# Substitutions in a minibinder against a Spirochaetales MIP18 family-like protein

The starting design was an 84-residue minibinder, modelled with its first β-strand lying along a strand of the target, a MIP18 family-like domain-containing protein from Spirochaetales. The structures and binding outcomes here are all predictions, with no measured affinities behind them.

Target sequence: MGQITQEMADKFEAILKRVKEPETELSVSELNLVKRISYSETEKKFIIYMDIAKPRFPCLTCGVVTEQIRNTIERRLREEFIKEFPGYEVETV

Starting binder: NEEEEEPNSTYVRYLFELPNGEILLIYTASYREDGEWVLDIWIIVYDERGRERRRYSLRLRFRRKLSEEEEEEVVREVRREFAQ

Computed backbone of the complex, before any changes:
């Protein structure tokens, strides 16, 4: 089965809510840092597409993502996805 | 016999702030089924504190896969139905 189900989507959203940006403690979900997730059952792979090149978010106090913070968030996202979907390769781009 | 293709599935998030402070999350999953392209759309309305208030879903079928721009247009139409 190669479809993204509602169950999988709920797991994605749960991960996005619990992964926090380390300086503000706001979630990846609140900061809207992930635009797209591609799924391939044949390749056993997720690709998480980050959306961090945008200019300022409406919440100025949420706003600063440095390269170090990005790397931390990406690592945490990959770790949580691997935990939820064992056996899958996970890439952030 | 080769490893058969499976439909590639793509989850796409669209987040909108509504004028009343609510957050509208629309997410989609696209895949092929029975010779058609299906676009599953889920709509979740969160209040300003992040609590889910409403959830809706719909399924659309097309003869061909939508481009990113075409999908965005569909999402904008869905948004209009939920945002005043």
């Amino acid at each position: 089965m190669g479809q993204i189900t509602q169950e999988m989507a709920d797991k994605f959203e749960a991960i996005l809510k619990r992964v926090k940006e380390p300086e503000t403690e706001l979630s990846v979900s609140e900061l809207n840092l992930v635009k797209r997730i591609s799924y391939s059952e044949t390749e056993k792979k997720f690709i998480i597409y980050m959306d961090i090149a945008k200019p300022r978010f409406p919440c100025l106090t949420c706003g600063v993502v440095t390269e170090q913070i990005r790397n931390t968030i990406e690592r945490r996202l990959r770790e949580e996805f691997i935990k939820e979907f064992p056996g899958y390769e996970v890439e952030t781009v | 016999n080769e490893e058969e293709e499976e439909p590639n599935s793509t989850y796409v998030r669209y987040l909108f702030e509504l004028p009343n402070g609510e957050i509208l999350l629309i997410y989609t999953a696209s895949y092929r089924e029975d010779g058609e392209w299906v676009l599953d759309i889920w709509i979740i309305v969160y209040d300003e504190r992040g609590r889910e208030r409403r959830r809706y879903s719909l399924r659309l079928r097309f003869r061909r896969k939508l481009s990113e721009e075409e999908e965005e247009e569909v999402v904008r139409e869905v948004r209009r139905e939920f945002a005043q």

Binder S9, Y11 and R13 paired backbone to backbone with target Y39, I37 and K35, respectively. The side chains of Y11 and R13 reached toward the target helix carrying A9, F12, E13 and L16, while binder T10 and V12 lay against target R36. Binder Y27, A29, Y31 and W42, on the next strands, rested on the target's N-terminal region.

Each mutant was compared with the parent, meaning the best design up to that point.

## 1. Y14A + L15F

Y14A + L15F sharply weakened predicted affinity. Both positions lie on the binder's first strand, where Y14 had grazed target K35 and L15 had packed against target N32. The mutant had no reliable pose. Removing one ring and adding another may have disturbed this end of the strand, but neither substitution was tested alone.

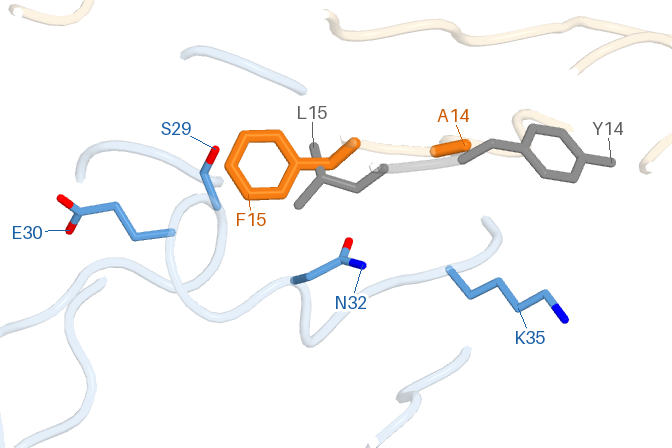
Y14A + L15F near target S29, E30, N32 and K35, with old side chains in gray, new ones in orange and target residues in blue. Only one of the repeated predictions is pictured each time, with dashes for its possible hydrogen bonds; only those that persist from model to model count as bonds in the text.

## 2. P7I

P7I made the binder no better or worse in the prediction. The loop proline had no lasting contact with the target, and isoleucine only brushed target Y39. Binder Y46 also picked up packing against target K17, without evident benefit. The starting design remained the parent.

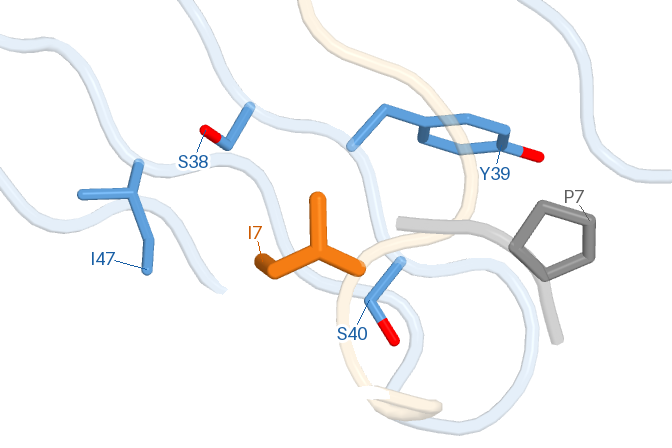
P7I near target S38, Y39 and S40, with the old binder superimposed on the new pose.

## 3. R13N

In the R13N mutant, predicted recognition of the target was much poorer. On the first strand, arginine had formed a salt bridge with target E13, packed against L16 and hydrogen-bonded to N32, while its backbone paired with K35. Asparagine made only glancing contact with target N32, V34 and K35, probably because it is too short and lacks the charge. A new salt bridge from binder E68 to target K35 did not compensate.

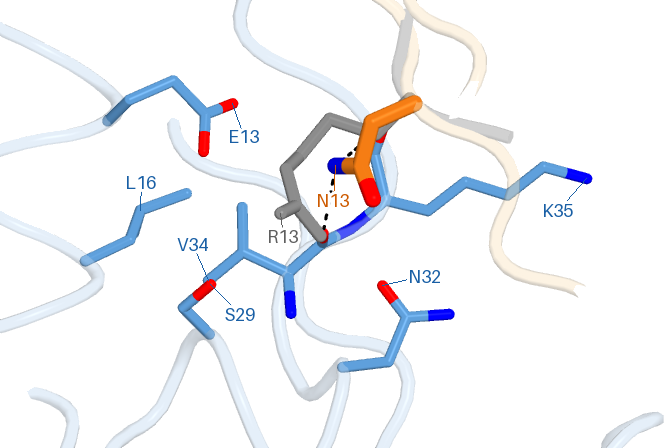
R13N beside target E13, L16, N32, V34 and K35.

## 4. P7L + Y11R

P7L + Y11R greatly reduced computed affinity, leaving no dependable pose. Binder P7 had made no steady contact, whereas Y11 had nestled among target I4, A9, F12 and I37 and hydrogen-bonded to E13. Putting a charged side chain into that largely hydrophobic patch is the likelier cause, although a contribution from P7L cannot be excluded.

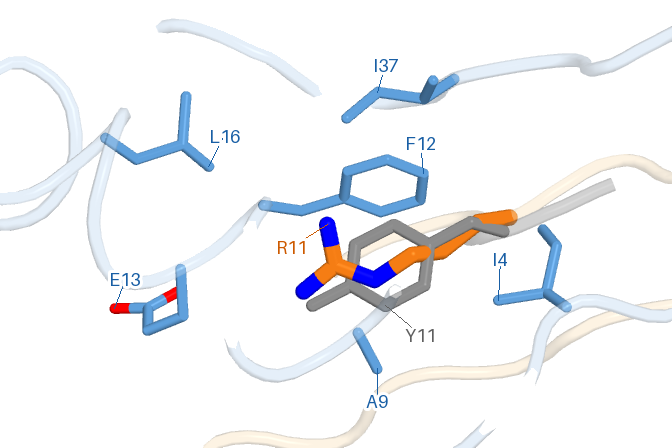
Y11R among target I4, A9, F12, E13, L16 and I37.

## 5. N20G

With N20G, the binder was expected to bind about as well as before. Neither asparagine nor glycine in this binder loop held a contact with the target, so the extra flexibility apparently mattered little. The parent was kept.

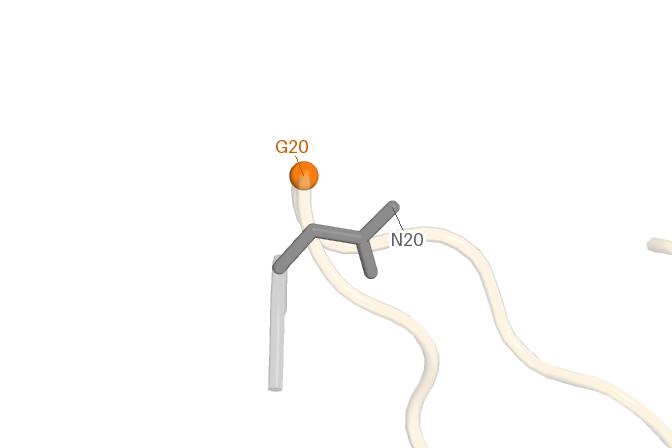
N20G, with no target residue close enough to be drawn.

## 6. R13K

Modelled recognition was far worse with R13K, and no convincing pose emerged. Lysine keeps the positive charge, so charge alone seems insufficient here. Arginine reaches farther, and its flat guanidinium group can donate hydrogen bonds in several directions, which may have let it engage target E13 and N32 together.

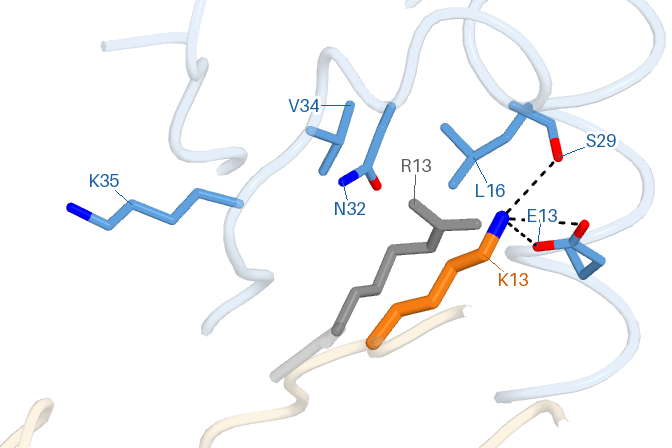
R13K near target E13, L16, S29 and N32.

## 7. R13D

R13D caused a large drop in predicted affinity, again without a trustworthy pose. Aspartate is too short to reproduce arginine's packing against target L16, and it would bring a negative charge toward target E13, the former salt-bridge partner.

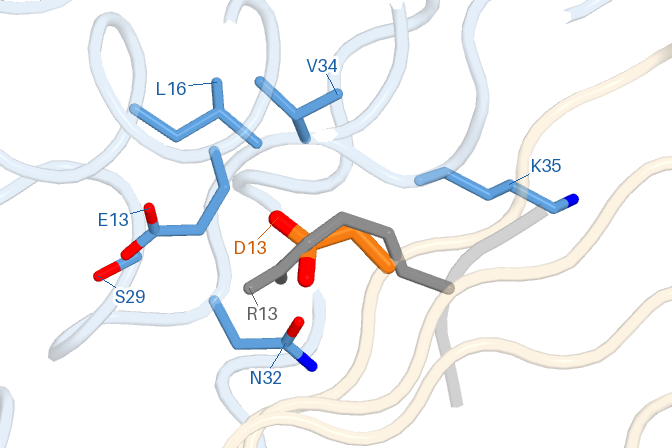
R13D near target E13, L16, N32 and K35.

## 8. T10E

T10E made the binder a better predicted partner for the target. Threonine, on the first strand, had simply packed against target R36. Glutamate formed a salt bridge with that arginine and also packed against and hydrogen-bonded to target S38. Nearby, binder N8 and S9 gained packing on target Y39, while S9 lost it on Q3.

A long acidic side chain is a natural match for an arginine on the neighboring strand, which plausibly explains the gain. This mutant became the parent.

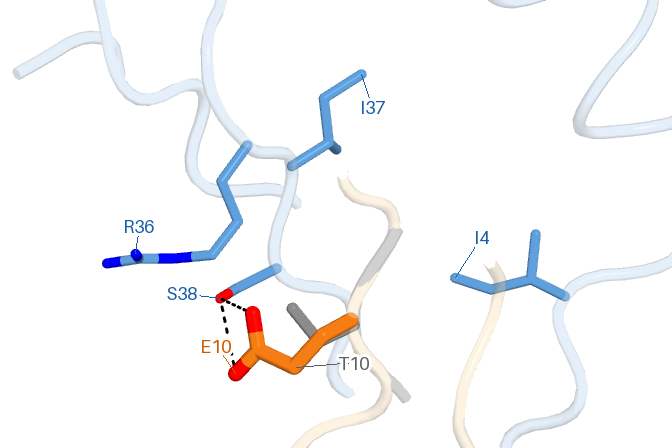
T10E alongside target R36, I37 and S38.

## 9. N8V + R53I

In the N8V + R53I mutant, computed recognition was essentially intact. Loop residue N8 had packed against target Y39, while valine only skimmed S38 and Y39. Position 53, on the binder's fourth strand, had no stable contact either way. Binder E10 lost its contacts with target S38, and binder E6 came near the like-charged target E43, with no clear net cost. Neither substitution was retained.

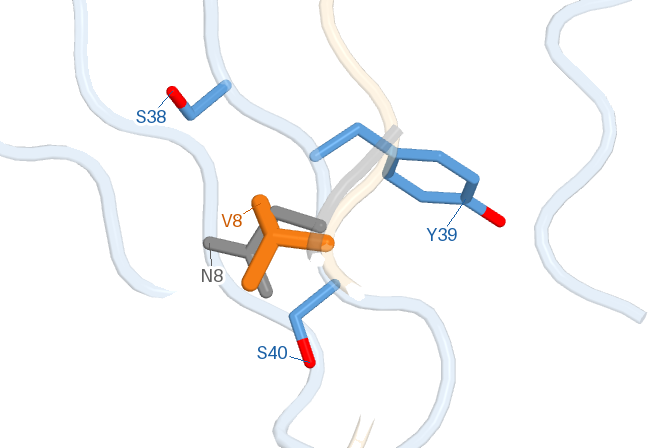
N8V next to target S38, Y39 and S40.

## 10. R13F

R13F severely weakened predicted affinity and gave no credible pose. In this parent, arginine hydrogen-bonded to target S29 as well as N32, besides bridging to E13. Phenylalanine might in principle pack against target L16, but its ring can supply none of those polar interactions.

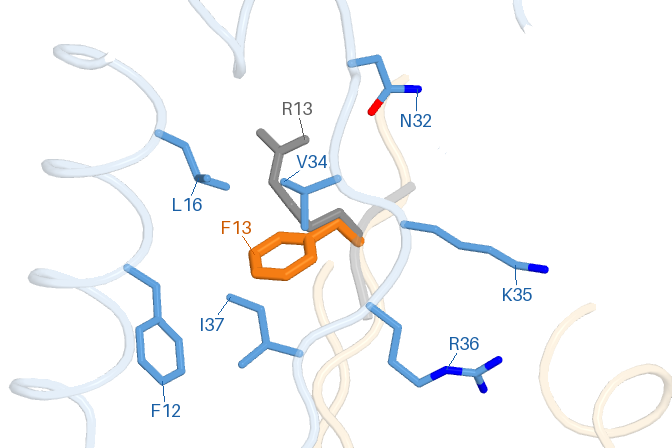
R13F near target F12, L16, N32 and V34.

## 11. F82Y

F82Y was predicted to make the binder bind better. The position lies near the end of the binder's helix, and neither ring made steady contact with the target. Elsewhere, binder W42 gained packing against target A9, but the contacts do not explain how a distant hydroxyl helped. F82Y joined T10E in the parent.

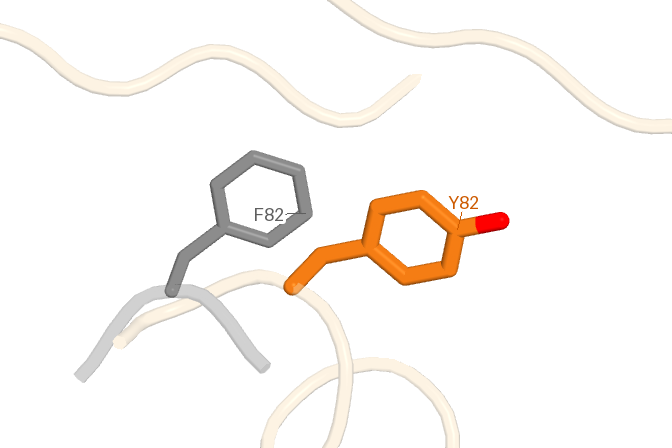
F82Y, with no target residue near enough to be shown.

## 12. E5D

Predicted recognition held steady with E5D. This substitution shortened an acidic side chain in the binder's N-terminal loop, where neither version engaged the target consistently. It was not carried forward.

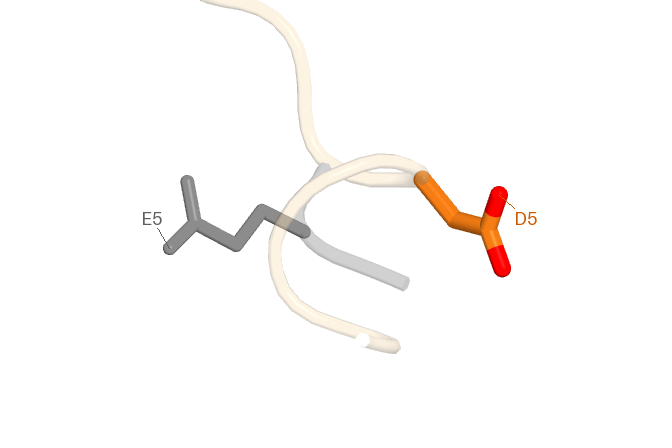
E5D, with the old binder overlaid on the new pose and no target residue within drawing range.

## 13. R13F + A29G

R13F + A29G cut computed affinity drastically, and the binder found no reliable pose. The pair removed arginine's polar network and the second-strand methyl group that had touched target I4. R13F alone had already been heavily penalized in an earlier parent, so it was probably enough to account for this result.

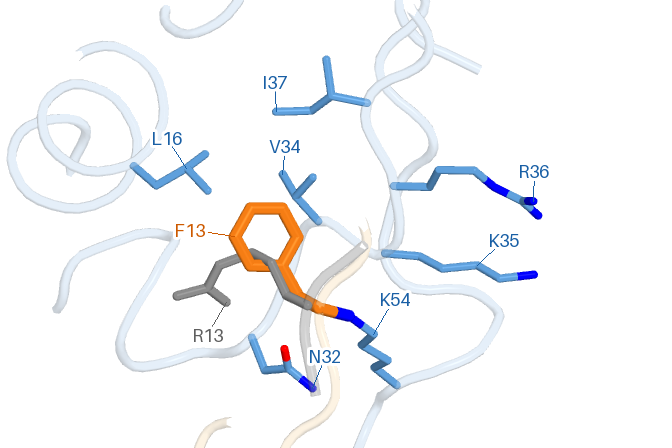
R13F near target L16, N32, V34 and K35.

## 14. Y27H

Y27H left the binder's expected affinity about where it was. On the second strand, this parent's tyrosine had packed against target E13, whereas the smaller histidine rested on target A9. Binder L25 took up packing against E13, and binder N8 and S9 gained contacts with target S40 and Q3. Meanwhile, binder Y11 lost its I4 packing and its hydrogen bond to E13. These shifts may have offset one another, and the parent kept its tyrosine.

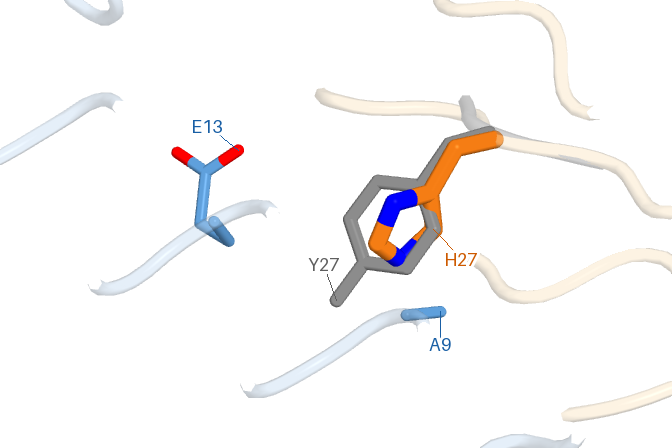
Y27H beside target A9 and E13.

## 15. E10S

In the E10S mutant, modelled recognition was much poorer. Serine still packed against target R36, but the salt bridge and the S38 contacts were gone. A new hydrogen bond from binder Y31 to target Q3 did not make up for them. As with the original threonine, a short neutral side chain seemed to serve this site less well than glutamate.

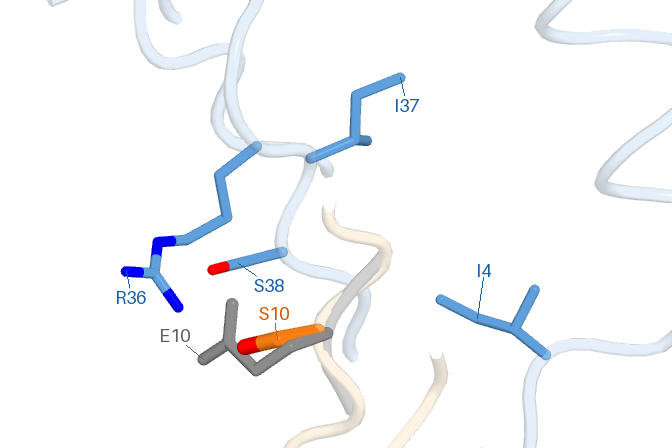
E10S alongside target R36, I37 and S38.

## 16. A29G

A29G by itself had little effect on predicted affinity. Alanine had packed against target I4, and glycine scarcely reached it, so that small contact appeared dispensable. This also supports R13F as the main cause of the loss in mutant 13. The parent stayed unchanged.

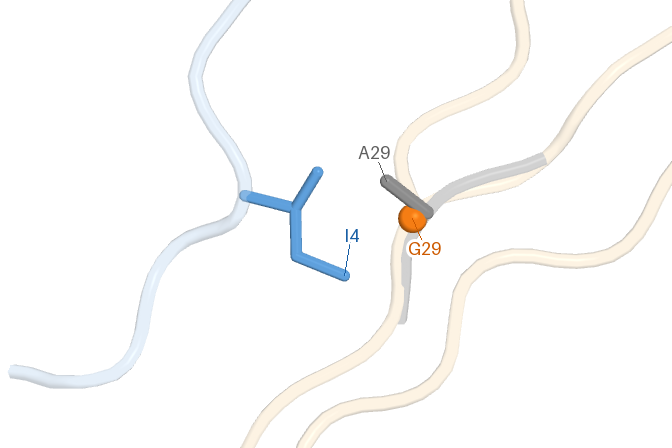
A29G next to target I4.

## 17. R13K + A29P

R13K + A29P was predicted to make the binder bind far worse. Lysine kept a salt bridge with target E13 and a hydrogen bond to S29, but lacked arginine's contacts with L16 and N32 and the backbone pairing with K35. Proline still packed against target I4, and binder E68 gained a salt bridge to target K35.

Proline can disrupt a β-strand, so it may share responsibility. Even so, the result agreed with R13K alone in suggesting that lysine cannot stand in for arginine.

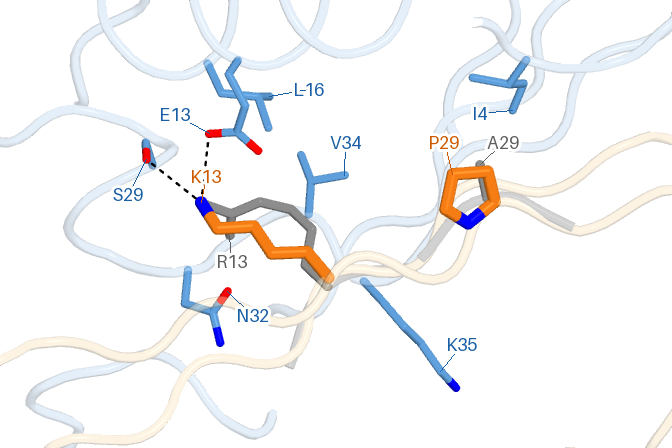
R13K + A29P near target I4, E13, L16, S29 and N32.

## 18. R13Q + W42Q

Computed recognition fell steeply in the R13Q + W42Q mutant. Binder Q13 preserved hydrogen bonds to target S29 and N32 and the pairing with K35, but lost the E13 salt bridge and L16 packing. On the third strand, W42 had covered target Q6 and A9, whereas glutamine made no lasting contact. Smaller contacts shifted elsewhere too. Either substitution could have contributed, so their effects cannot be separated.

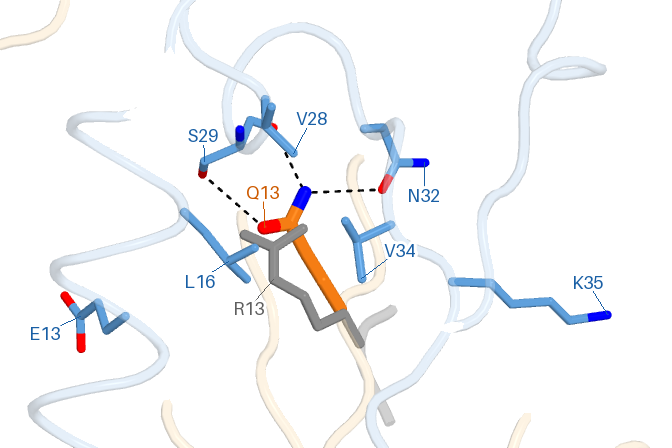
R13Q among target E13, L16, S29, N32 and K35.

## 19. N8I + W42Y

N8I + W42Y improved predicted affinity. Isoleucine only lightly touched target S38 and Y39, where asparagine had packed against Y39. Tyrosine kept tryptophan's packing on target Q6 but not on A9. Binder E10 also lost its S38 contacts, and binder Y11 its packing on target I4.

These contact changes do not account for the gain, and neither substitution can be credited alone. Both were carried forward.

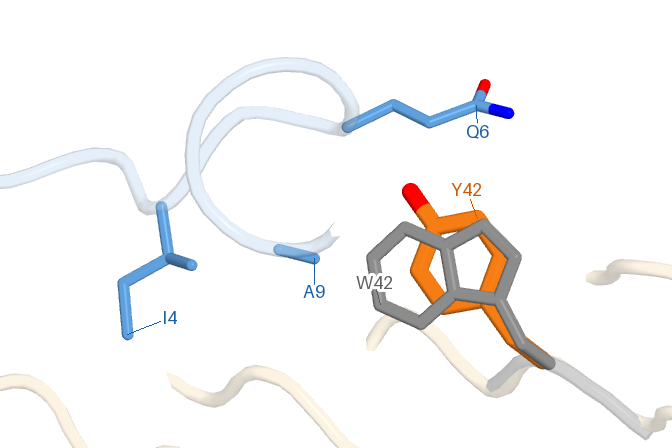
W42Y near target I4, Q6 and A9.

## What the predictions favor for this target

The best design was mutant 19, which carried N8I + T10E + W42Y + F82Y. It had a confidently modelled interface and was predicted to bind far better than the starting design.

Final binder: NEEEEEPISEYVRYLFELPNGEILLIYTASYREDGEWVLDIYIIVYDERGRERRRYSLRLRFRRKLSEEEEEEVVREVRREYAQ

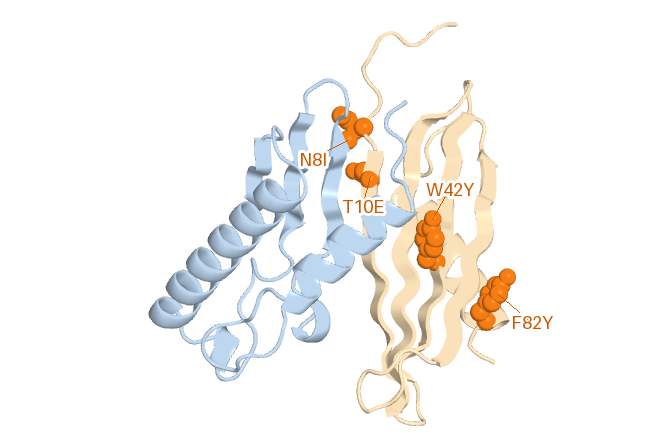
The final complex, with the target in pale blue, the binder in pale orange and side chains that differ from the start as orange spheres.

The predictions favor a binder strand that pairs with target K35, I37 and Y39. At binder position 13 they favor arginine, whose length, charge and hydrogen bonding together suit target E13, L16, S29 and N32. At position 10 they favor glutamate facing target R36, and that salt bridge persisted in the final design even without the S38 contacts. Tyrosine at position 11 fits the patch formed by target A9, F12 and I37, though the evidence came only from its contacts and a double mutant.

Around this core, an aromatic residue at binder position 42 covers target Q6. The loop substitutions at 5 and 20, P7I, Y27H and A29G were tolerated, while the benefit of tyrosine at 82 remains unexplained. The predictions argue against replacing R13, even with lysine, and against a short neutral residue at position 10. More tentatively, they discourage a positive charge at position 11 and the combination Y14A + L15F.